This site on a bacterial phosphate propanoyltransferase posed a problem of mixed chemistry: acidic and basic side chains lay among nonpolar ones and exposed backbone groups. A binder had to cover the greasy surfaces without leaving polar groups stripped of water and unpaired.

Target sequence: MGLKQKESLISDISEIRLVEINTIMNHTVPIEVSARHIHLSQNDLDILFGKGYKLTEFKKISQPGQFASREVVKIVGHKSQFDNVRIIGPIRKQTQLEISATDAYQLGIEPQVRISGDLNGTNGDVKVVGLHGKIDLTSGVIIAQRHLHIEPEKMSEFGLKHDQLISIKTDGIRSVVFNNVAVRSRYGEDVLFFQLDVDEANAAGIKNGGEGEIVV

Starting nanobody (VHH): QVQLQESGGGLVQAGGSLRLSCTTSGRTYDILYMSWFRQAPGEEREFVGAINVVLGSTDYADSVKGRFTISRDNAKNTFYLQMNSLKTEDTAVYYCAALADSPHYLFGLEEYWGQGTQVTVSS

In silico complex, binder last:
Amino acid sequence: MGLKQKESLISDISEIRLVEINTIMNHTVPIEVSARHIHLSQNDLDILFGKGYKLTEFKKISQPGQFASREVVKIVGHKSQFDNVRIIGPIRKQTQLEISATDAYQLGIEPQVRISGDLNGTNGDVKVVGLHGKIDLTSGVIIAQRHLHIEPEKMSEFGLKHDQLISIKTDGIRSVVFNNVAVRSRYGEDVLFFQLDVDEANAAGIKNGGEGEIVV
Amino acid sequence: QVQLQESGGGLVQAGGSLRLSCTTSGRTYDILYMSWFRQAPGEEREFVGAINVVLGSTDYADSVKGRFTISRDNAKNTFYLQMNSLKTEDTAVYYCAALADSPHYLFGLEEYWGQGTQVTVSS
């Protein structure tokens, strides 16, 4: 009865908890690696390309209603410039430039890490040059926080919440556990993808089309 | 990858015409723009004109407007620069360039350049 029985019961309890932990950790997600790009307000688009200009769709992207446009801009910083930066449509209320930390170093600027759309108090300090004009962007330059896009129904299935911070593990010789992955789940706007920038992907040895495993 | 090869350069009298060709190969379906640039000795490379591959719209530097025309032949994977009313100031090495989607990153763009072809306009 004594220790022999007690040790068997403890082993059974440990098996139950291990099965529960493994069940929680059993979700894989596709990875996308995002290069530098810009979203434009209509006012800035008008200045850069002409009044009333409309972006031209080159191809659709993974998230619904968004597209890579035909149009490109130049981004000029203190130390260097990028001659051809992709514009992502449709227009937004505020212009937002998304770059990597390596891009920021090359431009000679110091943006903050932010969730897309969270631009209050952000830096700028670049010039944006279009076909027919230029602007000084005084705010809206960010390094995008790594995040998981997910449909609301699938988010509930995975036991996740909007704005929750999670961890995602990659595989391979340069495998990484990425902490502080923000869950983003907006009805009709988010489809399952883990988004990283070029710096983050290079650290983990990942190319576009890889997979990660959620570790809550 | 995209590979580009220019041809059609040479010697021409002022007031004459030449047609340059840019033959494309490789991953040509990813090209957004084809452009022509030129560079005279000791000068910076200068934009001449571009064509939006999907829409067919063109844009030209002021110095060549009305004299130069970009066109394409999809069946031959070739873009053309028709140069008319040539001036001695048009003497340069002419380069074609492509702006294309990166195969490596979402939203990434890459530039590809040809080796260049010499155009010499004599007085």

All structures and binding effects described here came from computational prediction, and none was measured in a laboratory. Residues were numbered sequentially along each chain rather than by an antibody scheme. Each variant was made from, and compared with, the best binder so far, called the parent.

## Variant 1: position 109

L to G at position 109 removed a CDR3 side chain that rested against target strand residues N84 and R86. The swap was computed to be unfavorable. No reliable binding pose emerged, suggesting that leucine helped seat the loop.

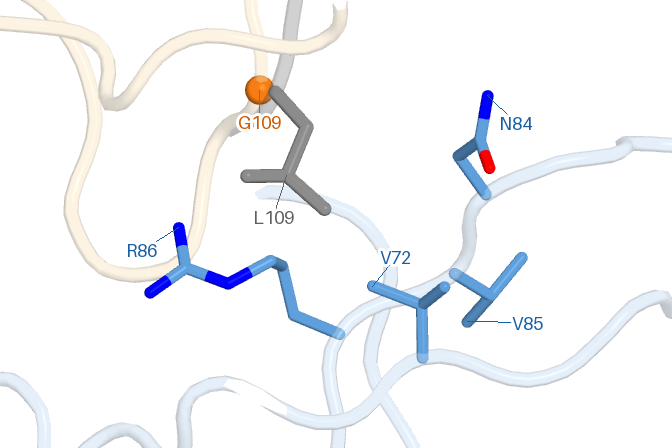
L to G at position 109 near target N84 and R86, with the old side chain gray, the new one orange and target residues blue. Throughout, dashed lines are the polar contacts of just the one model drawn; the description keeps to bonds found in a majority of the models.

## Variant 2: positions 31 and 33

In CDR1, I to P at position 31 accompanied Y to R at position 33. I31 had no consistent contact, while Y33 lay against target R70 and hydrogen-bonded to its backbone. The pair was predicted to be tolerated without benefit, and the parent was kept. Binder R33 hydrogen-bonded to target N84 and binder D30 formed a salt bridge with target R70, perhaps offsetting contacts lost by binder L99 and E111.

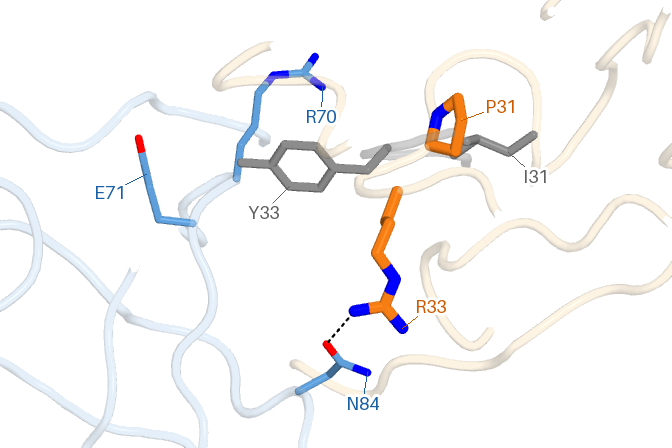
I to P at position 31 and Y to R at position 33, with target R70, E71 and N84.

## Variant 3: position 33

Y to G at position 33 deleted the same ring that met target R70. Predicted binding was essentially unchanged, so the parent stayed. Glycine made no lasting contact, although binder V54 reached target T56. The tyrosine appeared dispensable.

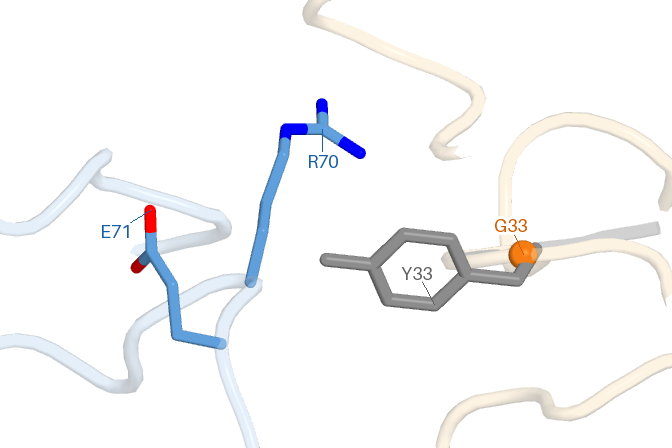
Y to G at position 33 beside target R70 and E71.

## Variant 4: position 107

F to Y at position 107 added a hydroxyl to a CDR3 ring nestled against target S34, H37, I61 and I88. The swap was computed to be neutral and was not retained. Tyrosine touched the same residues, and its hydroxyl apparently added nothing useful.

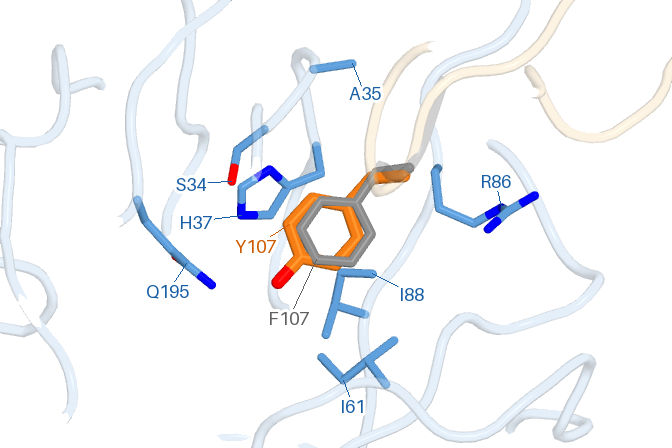
F to Y at position 107 among target S34, H37, I61 and I88.

## Variant 5: position 107

F to G at position 107 withdrew that ring from target S34, H37, I61 and I88 altogether. This was predicted to strengthen binding, and the variant became the parent. Glycine only grazed target A35, R36 and R86, while binder Y105 gained contact with target A35. Either aromatic ring may have constrained the loop in a way that glycine relieved, so extensive contact did not necessarily mean useful contact.

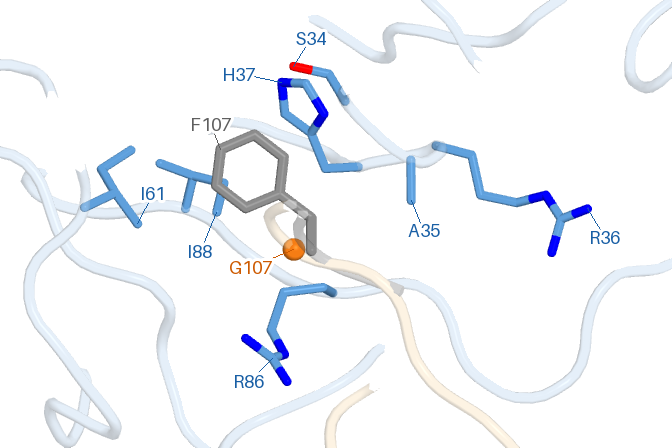
F to G at position 107 with target A35, H37, I61 and I88.

## Variant 6: position 109

L to D at position 109 put a carboxylate where leucine had covered target N84, V85 and R86. The swap was predicted to be severely damaging. The binder could not be placed with confidence. Despite the nearby arginine, a short, strongly hydrated side chain was probably a poor replacement for nonpolar packing.

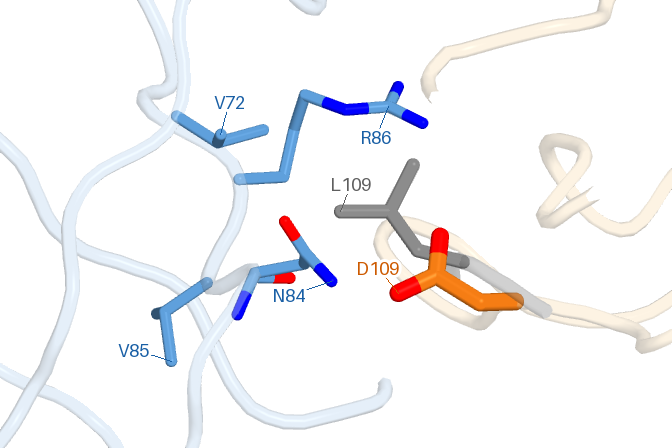
L to D at position 109 near target N84, V85 and R86.

## Variant 7: position 111

E to I at position 111 replaced a CDR3 glutamate that hydrogen-bonded to target N84. The variant was inferior by the score. Isoleucine found no stable partner, which suggested that a polar side chain suited this position better.

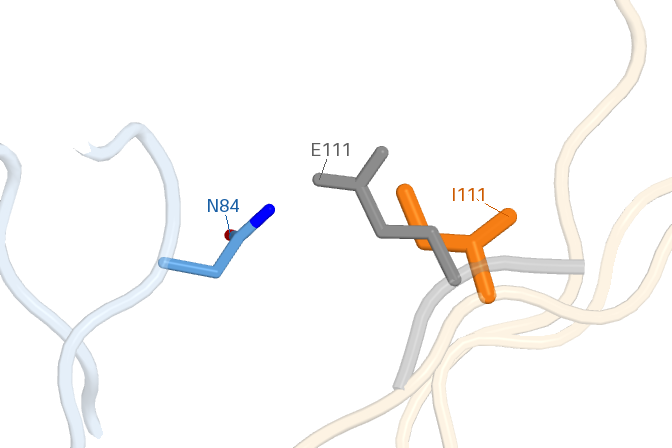
E to I at position 111 beside target N84.

## Variant 8: position 106

L to M at position 106 altered a CDR3 residue that touched target E32 and I61 and paired its backbone with those of target V33 and A35. The swap was expected to help and was carried forward. Methionine kept these interactions and added contact with target S34. Its flexible, unbranched and uncharged chain plausibly followed the strand's surface more closely.

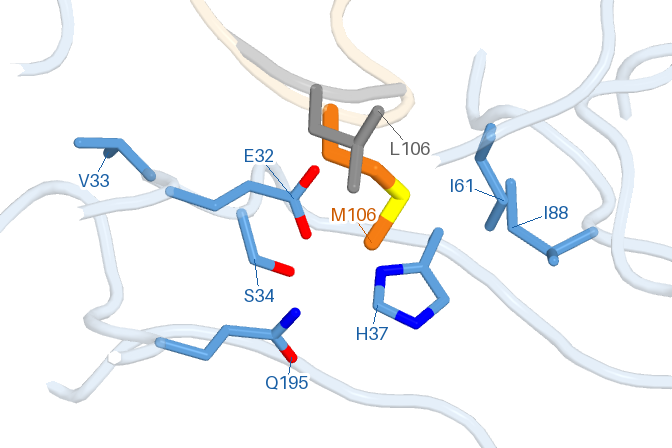
L to M at position 106 with target E32, V33, S34 and I61.

## Variant 9: positions 32 and 108

L to M at position 32 was combined with G to W at position 108. In CDR1, L32 leaned on target F58 and R70, while G108 in CDR3 brushed target A35 and R86. Together the swaps were predicted to weaken binding greatly. No dependable pose was found. Tryptophan may have crowded the loop, but neither swap was tested alone.

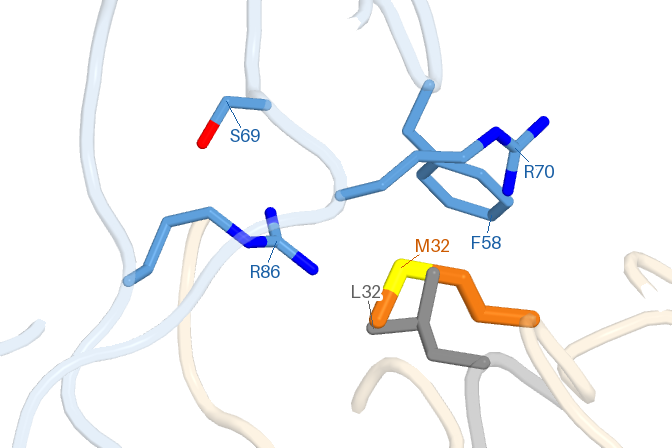
L to M at position 32 near target F58 and R70.

## Variant 10: positions 32 and 109

L to M at position 32 recurred, now with L to F at position 109. The first leucine had contacted target F58 and R70, and the second target N84, V85 and R86. This combination was computed to be unfavorable. Methionine kept its partners, phenylalanine exchanged target V85 for V72, and binder E111 lost its hydrogen bond. New contacts from binder Y33 and H104 did not compensate. The larger ring may have shifted the interface, although the methionine could also have been responsible.

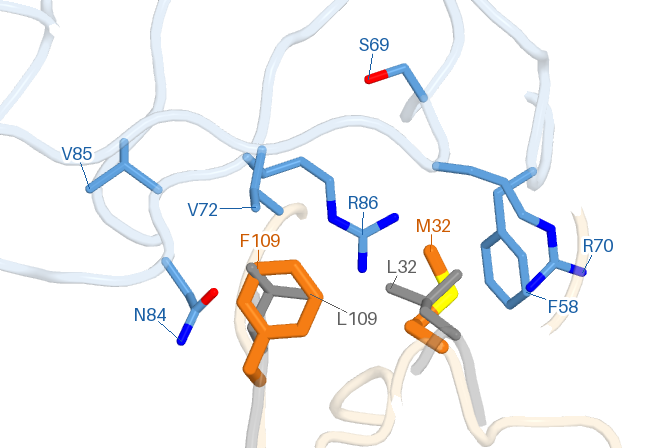
L to M at position 32 and L to F at position 109, with target F58, R70, V72 and N84.

## Variant 11: position 105

Y to F at position 105 took the hydroxyl from a CDR3 ring that lay against target V33, A35 and the helix residue V198. The change was expected to hurt. Phenylalanine retained both valines but lost target A35. The hydroxyl may have helped position the ring, though no hydrogen bond was identified for it.

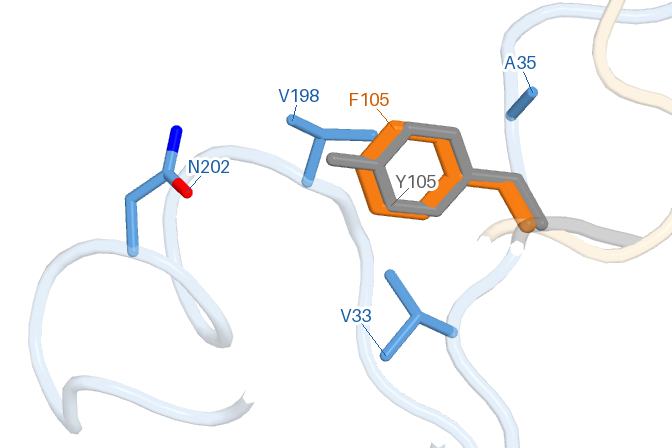
Y to F at position 105 among target V33, A35, V198 and N202.

## Variant 12: position 106

M to K at position 106 introduced a positive charge where methionine touched target E32, S34 and I61. By the score, the variant was far inferior. Yet lysine preserved the backbone pairing and added a salt bridge to target E32 and a hydrogen bond to target Q195. The cost of dehydrating its charge, which leucine and methionine avoided, may have outweighed these gains. Binder L109 and E111 also lost contacts.

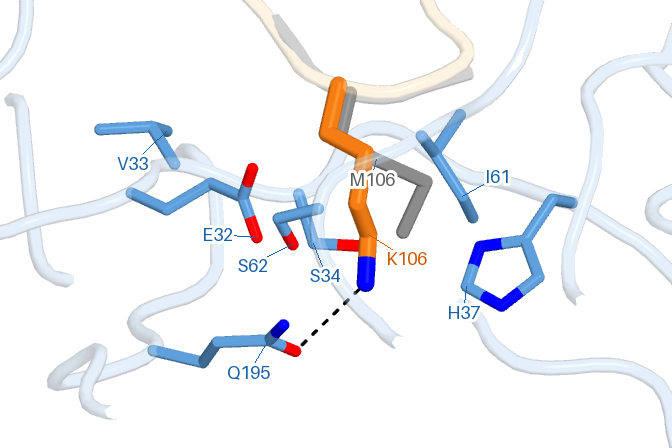
M to K at position 106 with target E32, S34, I61 and Q195.

## Variant 13: positions 109 and 111

L to R at position 109 and E to Y at position 111 replaced the leucine lying across target N84, V85 and R86 and the glutamate bonded to target N84. The pair was computed to be highly unfavorable. Its pose was uncertain. Repulsion from target R86 was one possible cause, but the two swaps could not be separated.

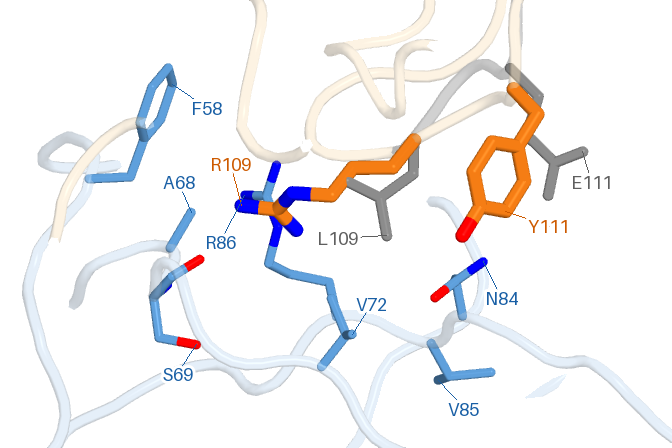
L to R at position 109 and E to Y at position 111, laid onto the earlier design's pose near target N84 and R86.

## Variant 14: position 109

L to E at position 109 brought a longer acid than aspartate to leucine's place on target N84, V85 and R86. Binding was predicted to weaken sharply. Again no credible pose resulted, consistent with a need for nonpolar packing that extra reach could not satisfy.

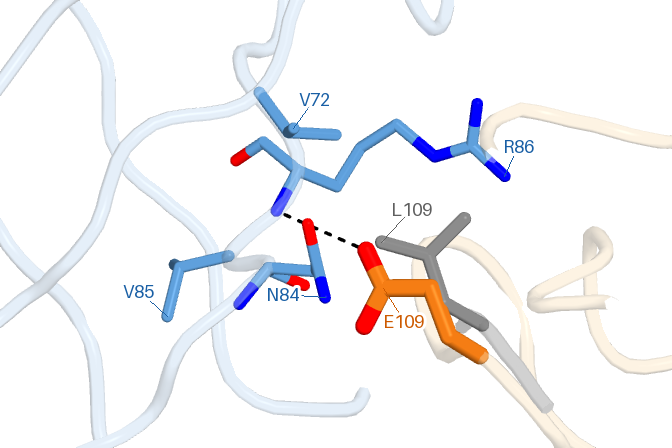
L to E at position 109 beside target N84, V85 and R86.

## Variant 15: positions 53 and 104

V to L at position 53 came with H to Y at position 104. V53 in CDR2 had no regular partner, whereas H104 in CDR3 hydrogen-bonded to target N208. The swaps were expected to hurt considerably. No trustworthy pose was obtained. Loss of the histidine's bond or added bulk at either position could have contributed.

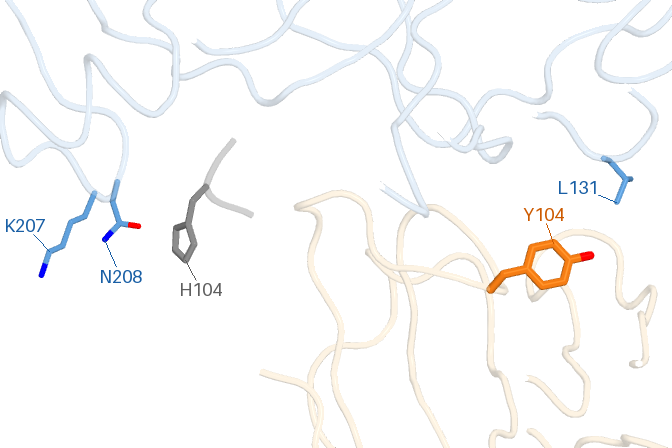
H to Y at position 104, laid onto the earlier design's pose near target L131, K207 and N208.

## Variant 16: positions 30 and 52

D to A at position 30 was paired with N to D at position 52. D30 in CDR1 only skimmed target F58, and N52 in CDR2 had no persistent contact. The pair was predicted to be advantageous and was adopted. Neither new residue gained a partner, and binder E111 lost its bond to target N84, so the contacts did not explain the improvement.

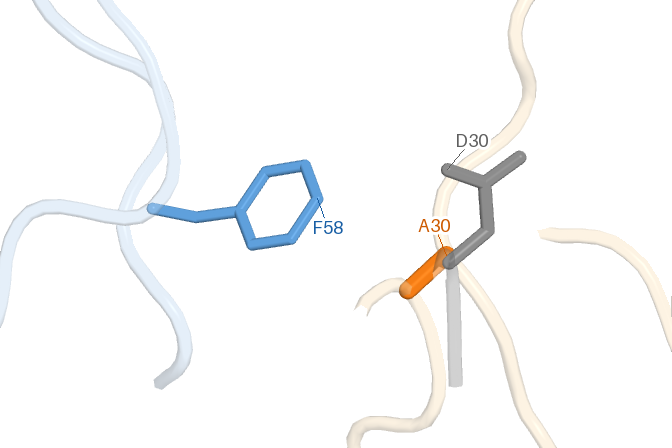
D to A at position 30 beside target F58.

## The resulting design

Variant 16 was the best overall and was far superior to the start by the score. It carried D to A at position 30, N to D at position 52, L to M at position 106 and F to G at position 107.

Final sequence: QVQLQESGGGLVQAGGSLRLSCTTSGRTYAILYMSWFRQAPGEEREFVGAIDVVLGSTDYADSVKGRFTISRDNAKNTFYLQMNSLKTEDTAVYYCAALADSPHYMGGLEEYWGQGTQVTVSS

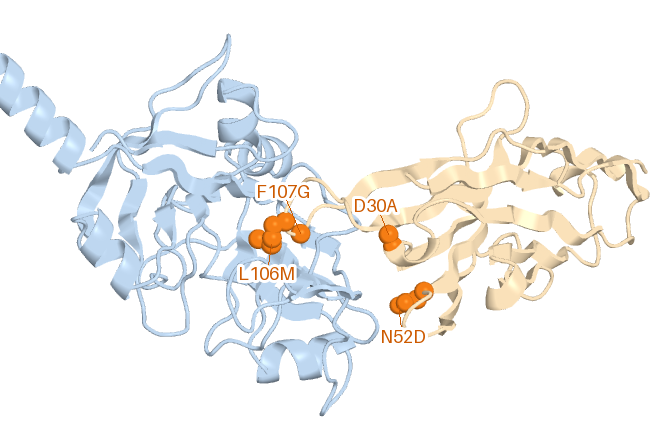
The whole final complex, with the target pale blue, the binder pale orange and side chains differing from the start as orange spheres.

The confidently modelled interface centered on CDR3. Binder M106 paired its backbone with target V33 and A35, binder Y105 lay against target V33 and V198, and binder L109 covered target N84 and R86. Binder D101, never varied, formed salt bridges with target K59 and R86, while CDR1 residues Y29 and L32 met target F58.

The predictions favored a flexible, uncharged methionine at binder position 106, tyrosine over phenylalanine at 105, glycine over an aromatic ring at 107, aliphatic leucine at 109 and glutamate over isoleucine at 111. Position 33 was permissive, and A30 and D52 were supported only as a pair. Combined swaps suggested caution with added bulk at 104 and 108. Above all, the predictions favored avoiding charge at 106 and 109, even with an opposite charge nearby on the target.